Client: The target is anaerobic nitric oxide reductase flavorubredoxin from Clostridiaceae, possibly a single domain of it: MDPAGYEVVPEAPSPIPSESATPMNTEMPTYVCTVCGYVYDPVAGDPDNGVDPGTPWEEVPSDWTCPLCGVGKDQFEQN

The starting binder is a nanobody: QVQLVESGGGLVQAGDSLTLSCAASGRTSDIYNMGWFRQHPGKEREFVASIRIRDGETYYADSVKGRFTISRDDVKNMVYLQMNSLKPEDTAVYYCAATELPRYGNRPISEYYWGQGTQVTVSS

This is the structural model for those sequences.
Amino acid sequence: MDPAGYEVVPEAPSPIPSESATPMNTEMPTYVCTVCGYVYDPVAGDPDNGVDPGTPWEEVPSDWTCPLCGVGKDQFEQN
Amino acid sequence: QVQLVESGGGLVQAGDSLTLSCAASGRTSDIYNMGWFRQHPGKEREFVASIRIRDGETYYADSVKGRFTISRDDVKNMVYLQMNSLKPEDTAVYYCAATELPRYGNRPISEYYWGQGTQVTVSS
């Protein structure tokens, strides 16, 4: 077994992205459901619910809900 | 590793109360949440209740709010689900669950653990 161990801690002061300050493709942080502890890992996505692998948190649809407990994105916090 | 063992299920009548227990053993120091899910026949598991270990905050599904209470005993590593005013719709296999967030470098990796399930049957 070879679980993906990502040590991505982003502190890159990027020159000119007008968009998100988060450098998604180089670090893509995980988010934890504060209700049930499910971790959204962008590398894995949530493909059974239409969120492909490689989808940064900001691109996860606003109506997506935690696959374990059903709460919305507003109950998640960045790890 | 975390191992979870449920107990307390059974057959009761509508209106009765029942308490489920879940014992956690093994390496429990990184548990983030413990809680309960249930699975009705032919359906996917659904969330029932959880308790966040860092601060004791509790959460409940709307269908059980006001009737069920989750609590924990940190010394015994036990989590309890008090189920009052049971309805036939509460009939399901109830699973204890724990989520563990071990620290590896700067990126937590979540580990999920499930018990074997305990049947609760509520007859009218």

Where do the two meet?

Consultant: Mostly along the target's Val32 to Val39 stretch, with Leu68 and Cys69 alongside. The binder's Asn33, Ser50 and Thr99 hydrogen-bond to the backbone of target Val35 and Cys36, while framework Phe37 and Phe47 cover nonpolar side chains. Binder Arg54 and Arg107 form salt bridges with target Glu77 and Asp41, respectively. Numbering runs sequentially along each chain, not by an antibody scheme. Every structure and binding outcome here is computed by a model rather than measured.

Client: The first step is Y112F, in CDR3. Tyr112 rests against target Tyr38 and Leu68 and hydrogen-bonds to the Val39 backbone. What happens?

Consultant: The edit is predicted to improve binding, and this design becomes the reference, the one that further edits build on and are compared with. Phe112 gives up the hydrogen bond, keeps the packing and also reaches target Cys36 and Gly37. This largely nonpolar patch probably suits a ring with no hydroxyl to accommodate.

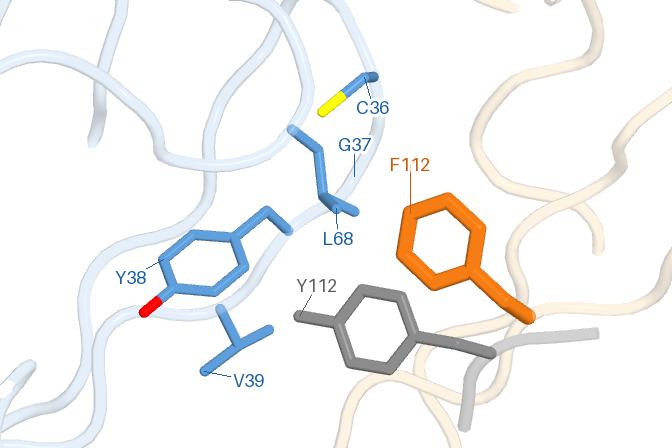
Y112F near target Cys36, Gly37, Tyr38, Val39 and Leu68, with the old side chain in gray, the new one in orange and target residues in blue. In every panel, a dashed line is a polar contact in that particular model; some don't hold up in repeat predictions, and the text doesn't count them.

Client: What about Y59L, T99H, R103D and R107K together? In CDR2, Tyr59 lies against target Thr34 and Val35. In CDR3, Thr99 bonds to the Cys36 backbone and touches Gly37, Arg103 grazes Asn79, and Arg107 holds Asp41 and the Met28 backbone.

Consultant: The modelled interaction gets much weaker, and the binder has no reliable placement. A bulky histidine may crowd the target backbone, and lysine may not reproduce arginine's bonds, but the four edits cannot be separated.

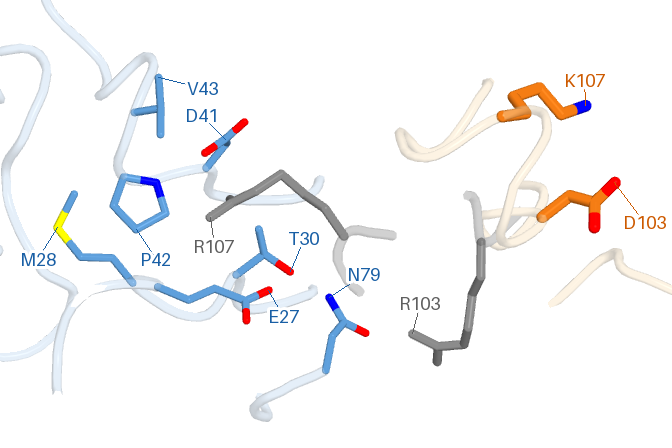
R107K and R103D, overlaid on the reference pose, with target residues including Glu27, Met28, Asp41 and Asn79.

Client: Next come Y32R, R52K, Y59D and S110I. Tyr32, in CDR1, covers target Val32, Thr34 and Gly37. Arg52, in CDR2, touches and hydrogen-bonds to Thr34, Tyr59 meets Thr34 and Val35, and Ser110, in CDR3, bonds to the Gly37 backbone.

Consultant: This set is predicted to impair binding severely. No dependable pose emerges, so the new contacts are unknown. One plausible cost is putting charges where two aromatic rings cover uncharged surface.

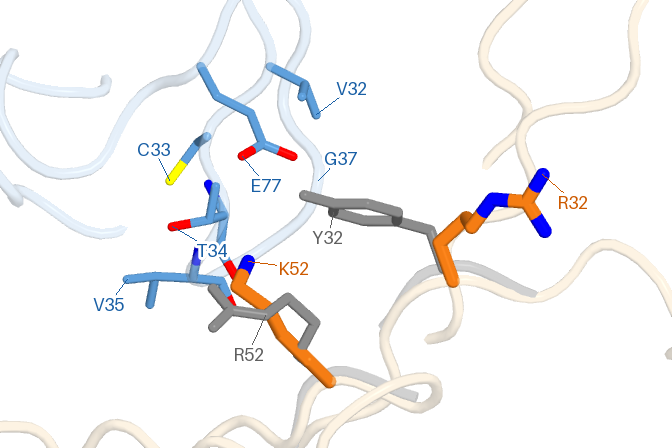
Y32R and R52K, overlaid on the reference pose, with target Val32, Thr34, Val35, Gly37 and Glu77.

Client: How do Y59W and F112T fare? Tyr59 sits on target Thr34 and Val35, and Phe112 spans Cys36, Gly37, Tyr38 and Leu68.

Consultant: They are predicted to diminish binding sharply, leaving the pose uncertain. Threonine is probably too small to cover the same patch as phenylalanine, and tryptophan may fit poorly at 59. Either could be responsible.

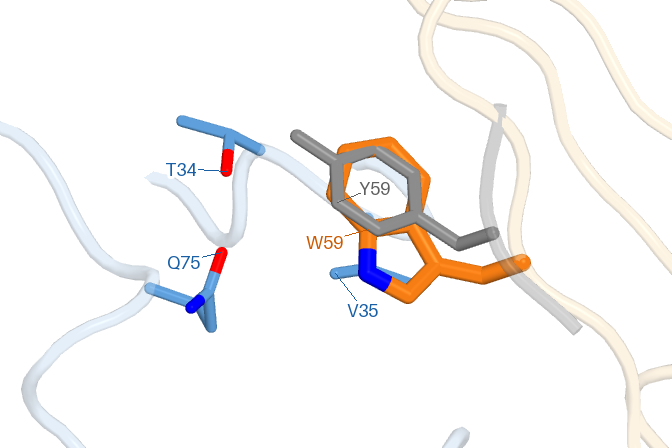
Y59W beside target Thr34, Val35 and Gln75.

Client: And Y32N with R103T? The binder's Tyr32 lies over target Val32, Thr34 and Gly37, while Arg103 only brushes Asn79.

Consultant: The modelled interaction gets weaker. Neither new residue keeps a lasting contact. Binder Phe47 gains packing on target Cys36, but Thr99 and Phe112 lose their hold on that cysteine, and Leu101 leaves target Val32. The pair seems to loosen its neighbours too.

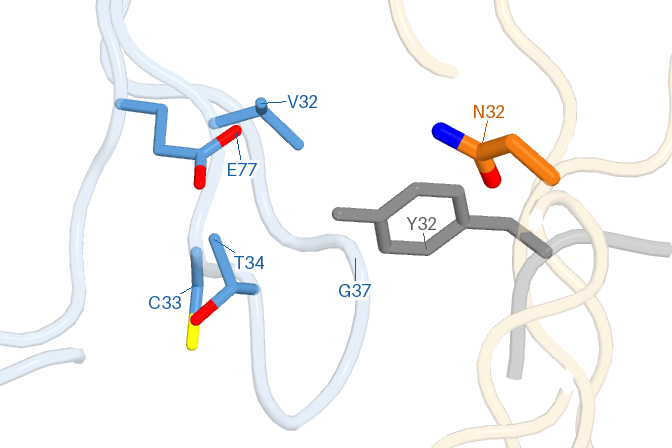
Y32N with target Val32, Cys33, Thr34, Gly37 and Glu77.

Client: What does R103Y do alone, given that Arg103 hardly reaches target Asn79?

Consultant: On this reference it is predicted to impair binding greatly, and the binder finds no convincing position. Losing so faint a contact does not explain that.

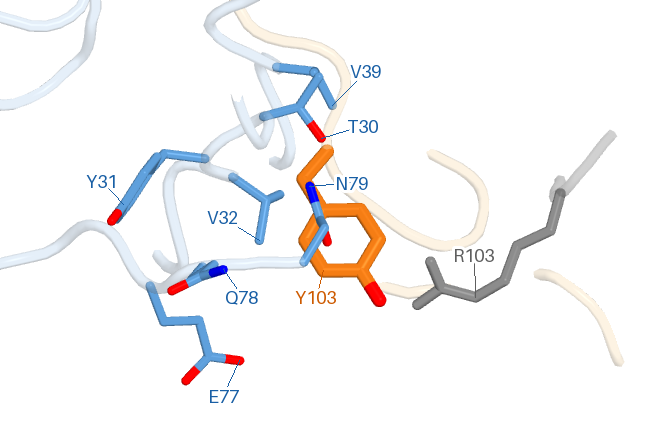
R103Y, overlaid on the reference pose, with target residues including Thr30, Val32, Glu77 and Asn79.

Client: Then P102F, in CDR3. Pro102 has no persistent contact with the target.

Consultant: Predicted binding is essentially unchanged, and the edit is not kept. Phe102 also stays clear of the target, which may be why it matters little here, although binder Asn33 loses a hydrogen bond to the target's Thr34 backbone.

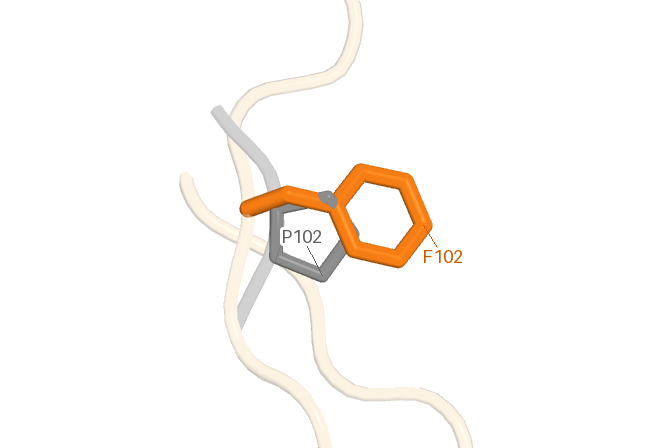
P102F, with no target residue close enough to be drawn.

Client: The next step combines S50Q, T99A, P108N and I109L. Ser50, in CDR2, bonds to the target's Val35 backbone, and Thr99 to that of Cys36. Further along CDR3, Pro108 leans on Asn79 and Ile109 skims Val39.

Consultant: The modelled interaction becomes far weaker, with no trustworthy pose. Alanine lacks threonine's hydroxyl, and glutamine is probably too long to replace serine so close to the target backbone. The other two edits may contribute as well.

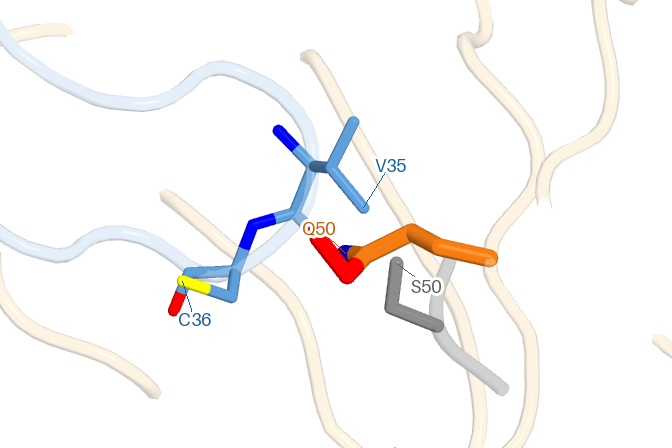
S50Q next to target Val35 and Cys36.

Client: What of Y32N, Y59F, L101F and F112K? Tyr32 covers target Val32, Thr34 and Gly37, and Tyr59 covers Thr34 and Val35. In CDR3, Leu101 touches target Val32, and Phe112 fills the patch around Tyr38 and Leu68.

Consultant: Together they are predicted to diminish binding, and the binder shifts. Asn32 makes no steady contact, Phe59 keeps only Val35, Phe101 meets Val32 and Thr34, and Lys112 bonds to the Cys36 backbone. Binder Arg52 gains a bond to target Gln75 and Phe47 reaches Cys36, but Asn33 and Thr99 lose their bonds to Val35 and Cys36. The gains apparently do not repay the lost backbone bonds and aromatic packing.

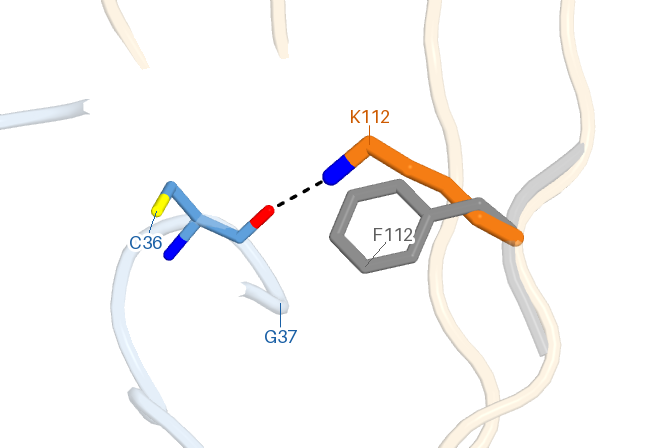
F112K with target Cys36 and Gly37, the reference binder overlaid on the new pose.

Client: How about G105R and P108L, both in CDR3? Gly105 has no regular target partner, and Pro108 rests on Asn79.

Consultant: The pair is predicted to boost binding and joins Y112F in the new reference. Leu108 still touches Asn79, while Arg105 makes no stable contact. The hydrogen bond to the target's Thr34 backbone passes from binder Asn33 to Arg52. Replacing a glycine and a proline may reshape the loop, and extra positive charge may suit this acidic target, but neither edit can be credited alone.

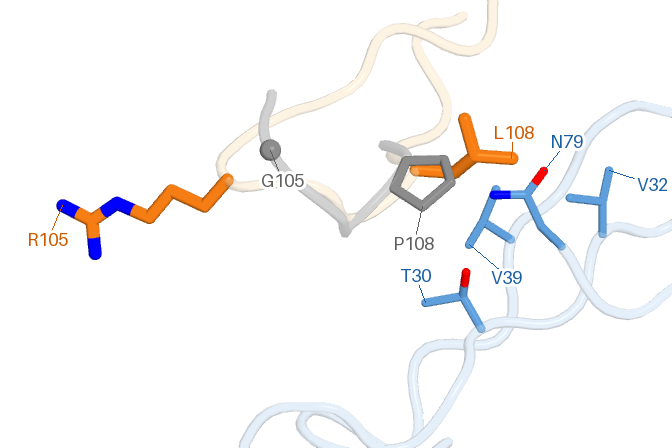
P108L and G105R with target Thr30, Val32, Val39 and Asn79.

Client: What does P102F do on this reference? Pro102 still has no steady contact.

Consultant: Here it is predicted to impair binding. Phe102 stays off the target, and binder Leu108 adds packing on target Val39, so the contacts do not account for the decline. Proline's effect may depend on the rest of the loop.

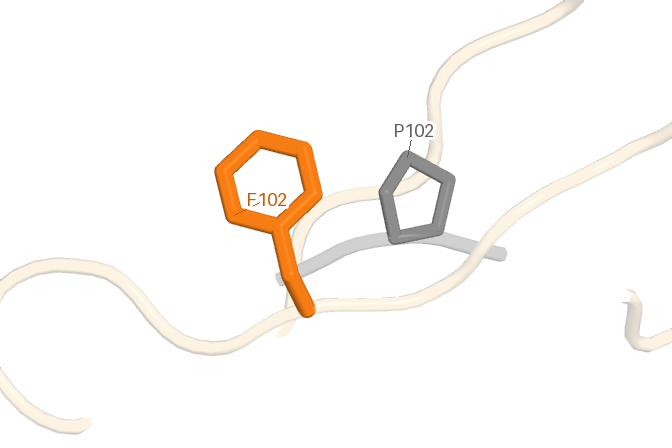
P102F, with no target residue within drawing range.

Client: Next are S50I and T99R. Ser50 and Thr99 bond to the backbone of target Val35 and Cys36, respectively, and Thr99 also touches Gly37.

Consultant: The modelled interaction weakens drastically, and no pose is credible. Both edits replace a small hydroxyl-bearing residue with a bigger one, likely breaking the bonds and crowding the target loop.

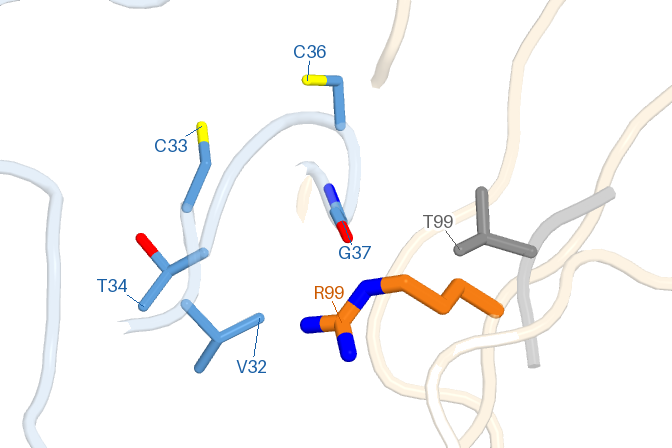
T99R with target Val32, Cys33, Thr34, Cys36 and Gly37.

Client: And Y32S, P102F, R103Y and I109R? Tyr32 covers target Val32, Thr34 and Gly37, Pro102 has no steady partner, and Arg103 and Ile109 just graze Asn79 and Val39.

Consultant: The modelled interaction gets stronger, and all four edits enter the reference. Tyr103 hydrogen-bonds to Asn79, Ser32 and Arg109 only brush Gly37 and Val39, and Phe102 remains unengaged. Binder Arg52 trades its bonds to target Thr34 for a salt bridge with Glu77, and Asn33 regains the Thr34 backbone. Leu108 picks up target Val39, while Leu101 leaves Val32.

R103Y and P102F each lower predicted binding alone in an earlier step, so context seems decisive. Perhaps the smaller residue at 32 lets the loops rearrange around Tyr103, but no variant isolates that.

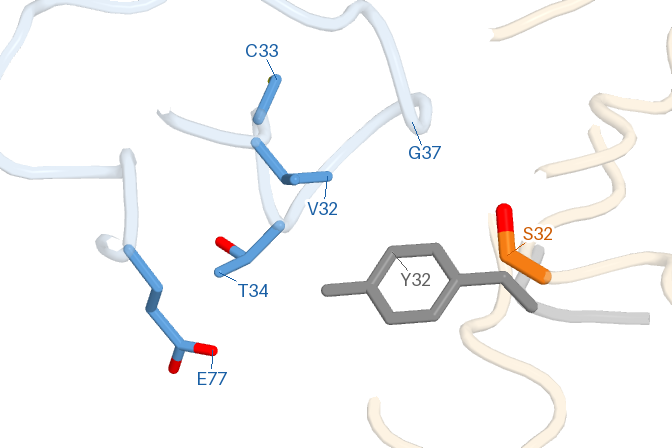
Y32S with target Val32, Cys33, Thr34, Gly37 and Glu77.

Client: What follows from Y59W with L108E? Tyr59 contacts target Thr34 and Val35, and Leu108 contacts Val39 and Asn79.

Consultant: This step is predicted to diminish binding greatly. Trp59 keeps the same partners, and Glu108 touches and hydrogen-bonds to Asn79 but leaves Val39. Binder Ser110 gains a bond to the target's Gly37 backbone, yet Arg52 loses Glu77 and Tyr103 loses its bond to Asn79. A carboxylate is plausibly unwelcome on so acidic a target, though tryptophan may share the blame.

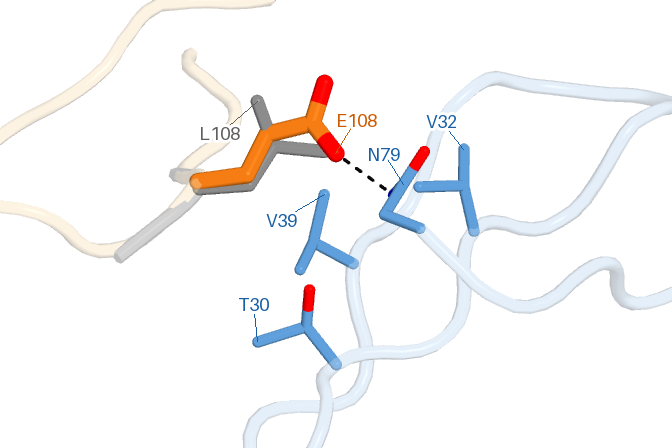
L108E with target Thr30, Val32, Val39 and Asn79.

Client: Then R107F and R109Y. Arg107 now forms salt bridges with target Glu27 and Asp41, bonds to the Met28 backbone and touches Val43. Arg109 makes only glancing contact with Val39.

Consultant: The modelled interaction gets much weaker, and the binder moves. Phe107 has no lasting partner, Tyr109 lands on target Pro10, and binder Ser110 loses its packing and backbone bond at Val39. A phenyl ring cannot replace arginine's charged network, which is the likeliest cost, although both edits remove positive charge.

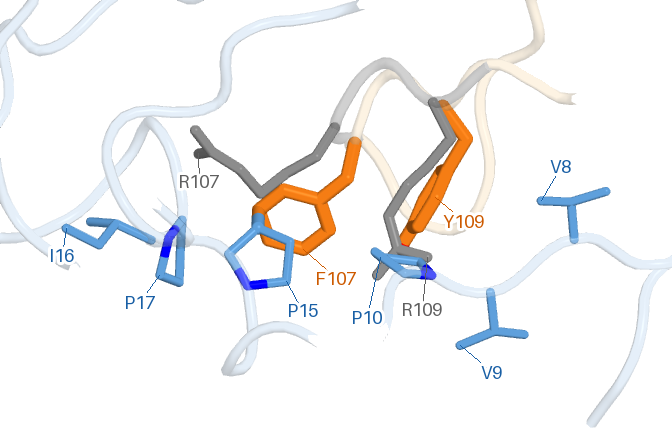
R107F and R109Y with target residues including Val8, Val9, Pro10 and Ile16, the reference binder overlaid on the new pose.

Client: What about N33G and Y103P? Asn33, in CDR1, bonds to the backbone of target Thr34 and Val35 and touches Cys36. Tyr103 bonds to Asn79.

Consultant: They are predicted to impair binding heavily. Neither replacement holds the target, and binder Arg52 loses its salt bridge with Glu77, although Phe112 gains contact with Gly37. Glycine and proline offer no side-chain hydrogen bonds, and either may also alter its loop's shape.

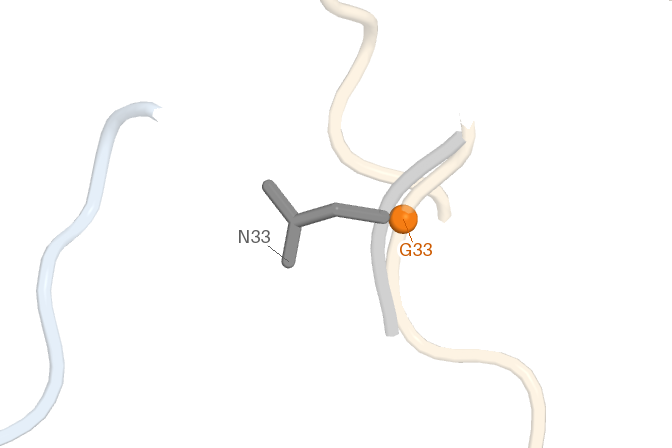
N33G, the reference binder overlaid on the new pose, with no target residue near enough to be drawn.

Client: Which design comes out best overall?

Consultant: The one carrying Y32S, P102F, R103Y, G105R, P108L, I109R and Y112F. It is predicted to bind far better than the start, with a confidently modelled interface: QVQLVESGGGLVQAGDSLTLSCAASGRTSDISNMGWFRQHPGKEREFVASIRIRDGETYYADSVKGRFTISRDDVKNMVYLQMNSLKPEDTAVYYCAATELFYYRNRLRSEFYWGQGTQVTVSS

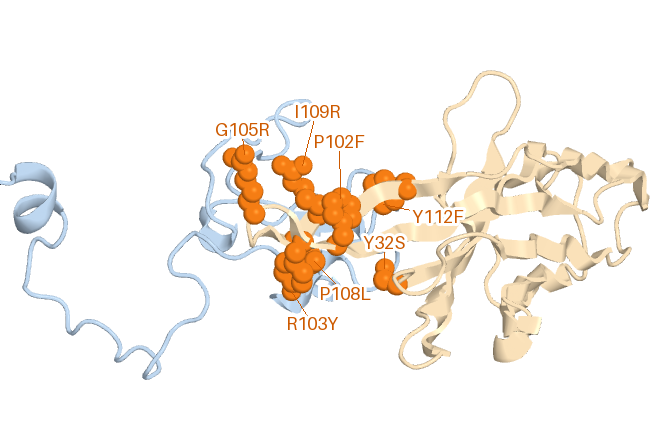
The whole final complex, with the target in pale blue, the binder in pale orange and side chains that differ from the start as orange spheres.

Client: So what does this target want from a binder?

Consultant: The predictions favor small polar residues against the backbone of target Thr34 to Cys36, namely binder Asn33, Ser50 and Thr99, with Ser110 bonding at Val39. Around them they favor nonpolar cover: binder Phe37, Phe47, Tyr59, Phe112 and Trp114 over the patch formed by target Val35, Tyr38, Leu68 and Cys69, and Leu108 on Val39. Phenylalanine at 112 is the only gain traced to a single edit.

At the edges, they favor arginines facing acids, with binder Arg52 and Arg54 at target Glu77, and Arg107 at Glu27 and Asp41. Binder Tyr103 adds a bond to target Asn79, but is favored only alongside its companion edits.

They disfavor designs that enlarge binder positions 50 or 99, strip Asn33 or Arg107, remove the ring at 112, replace Tyr59 or add acidic side chains, though all of those warnings come from combined edits.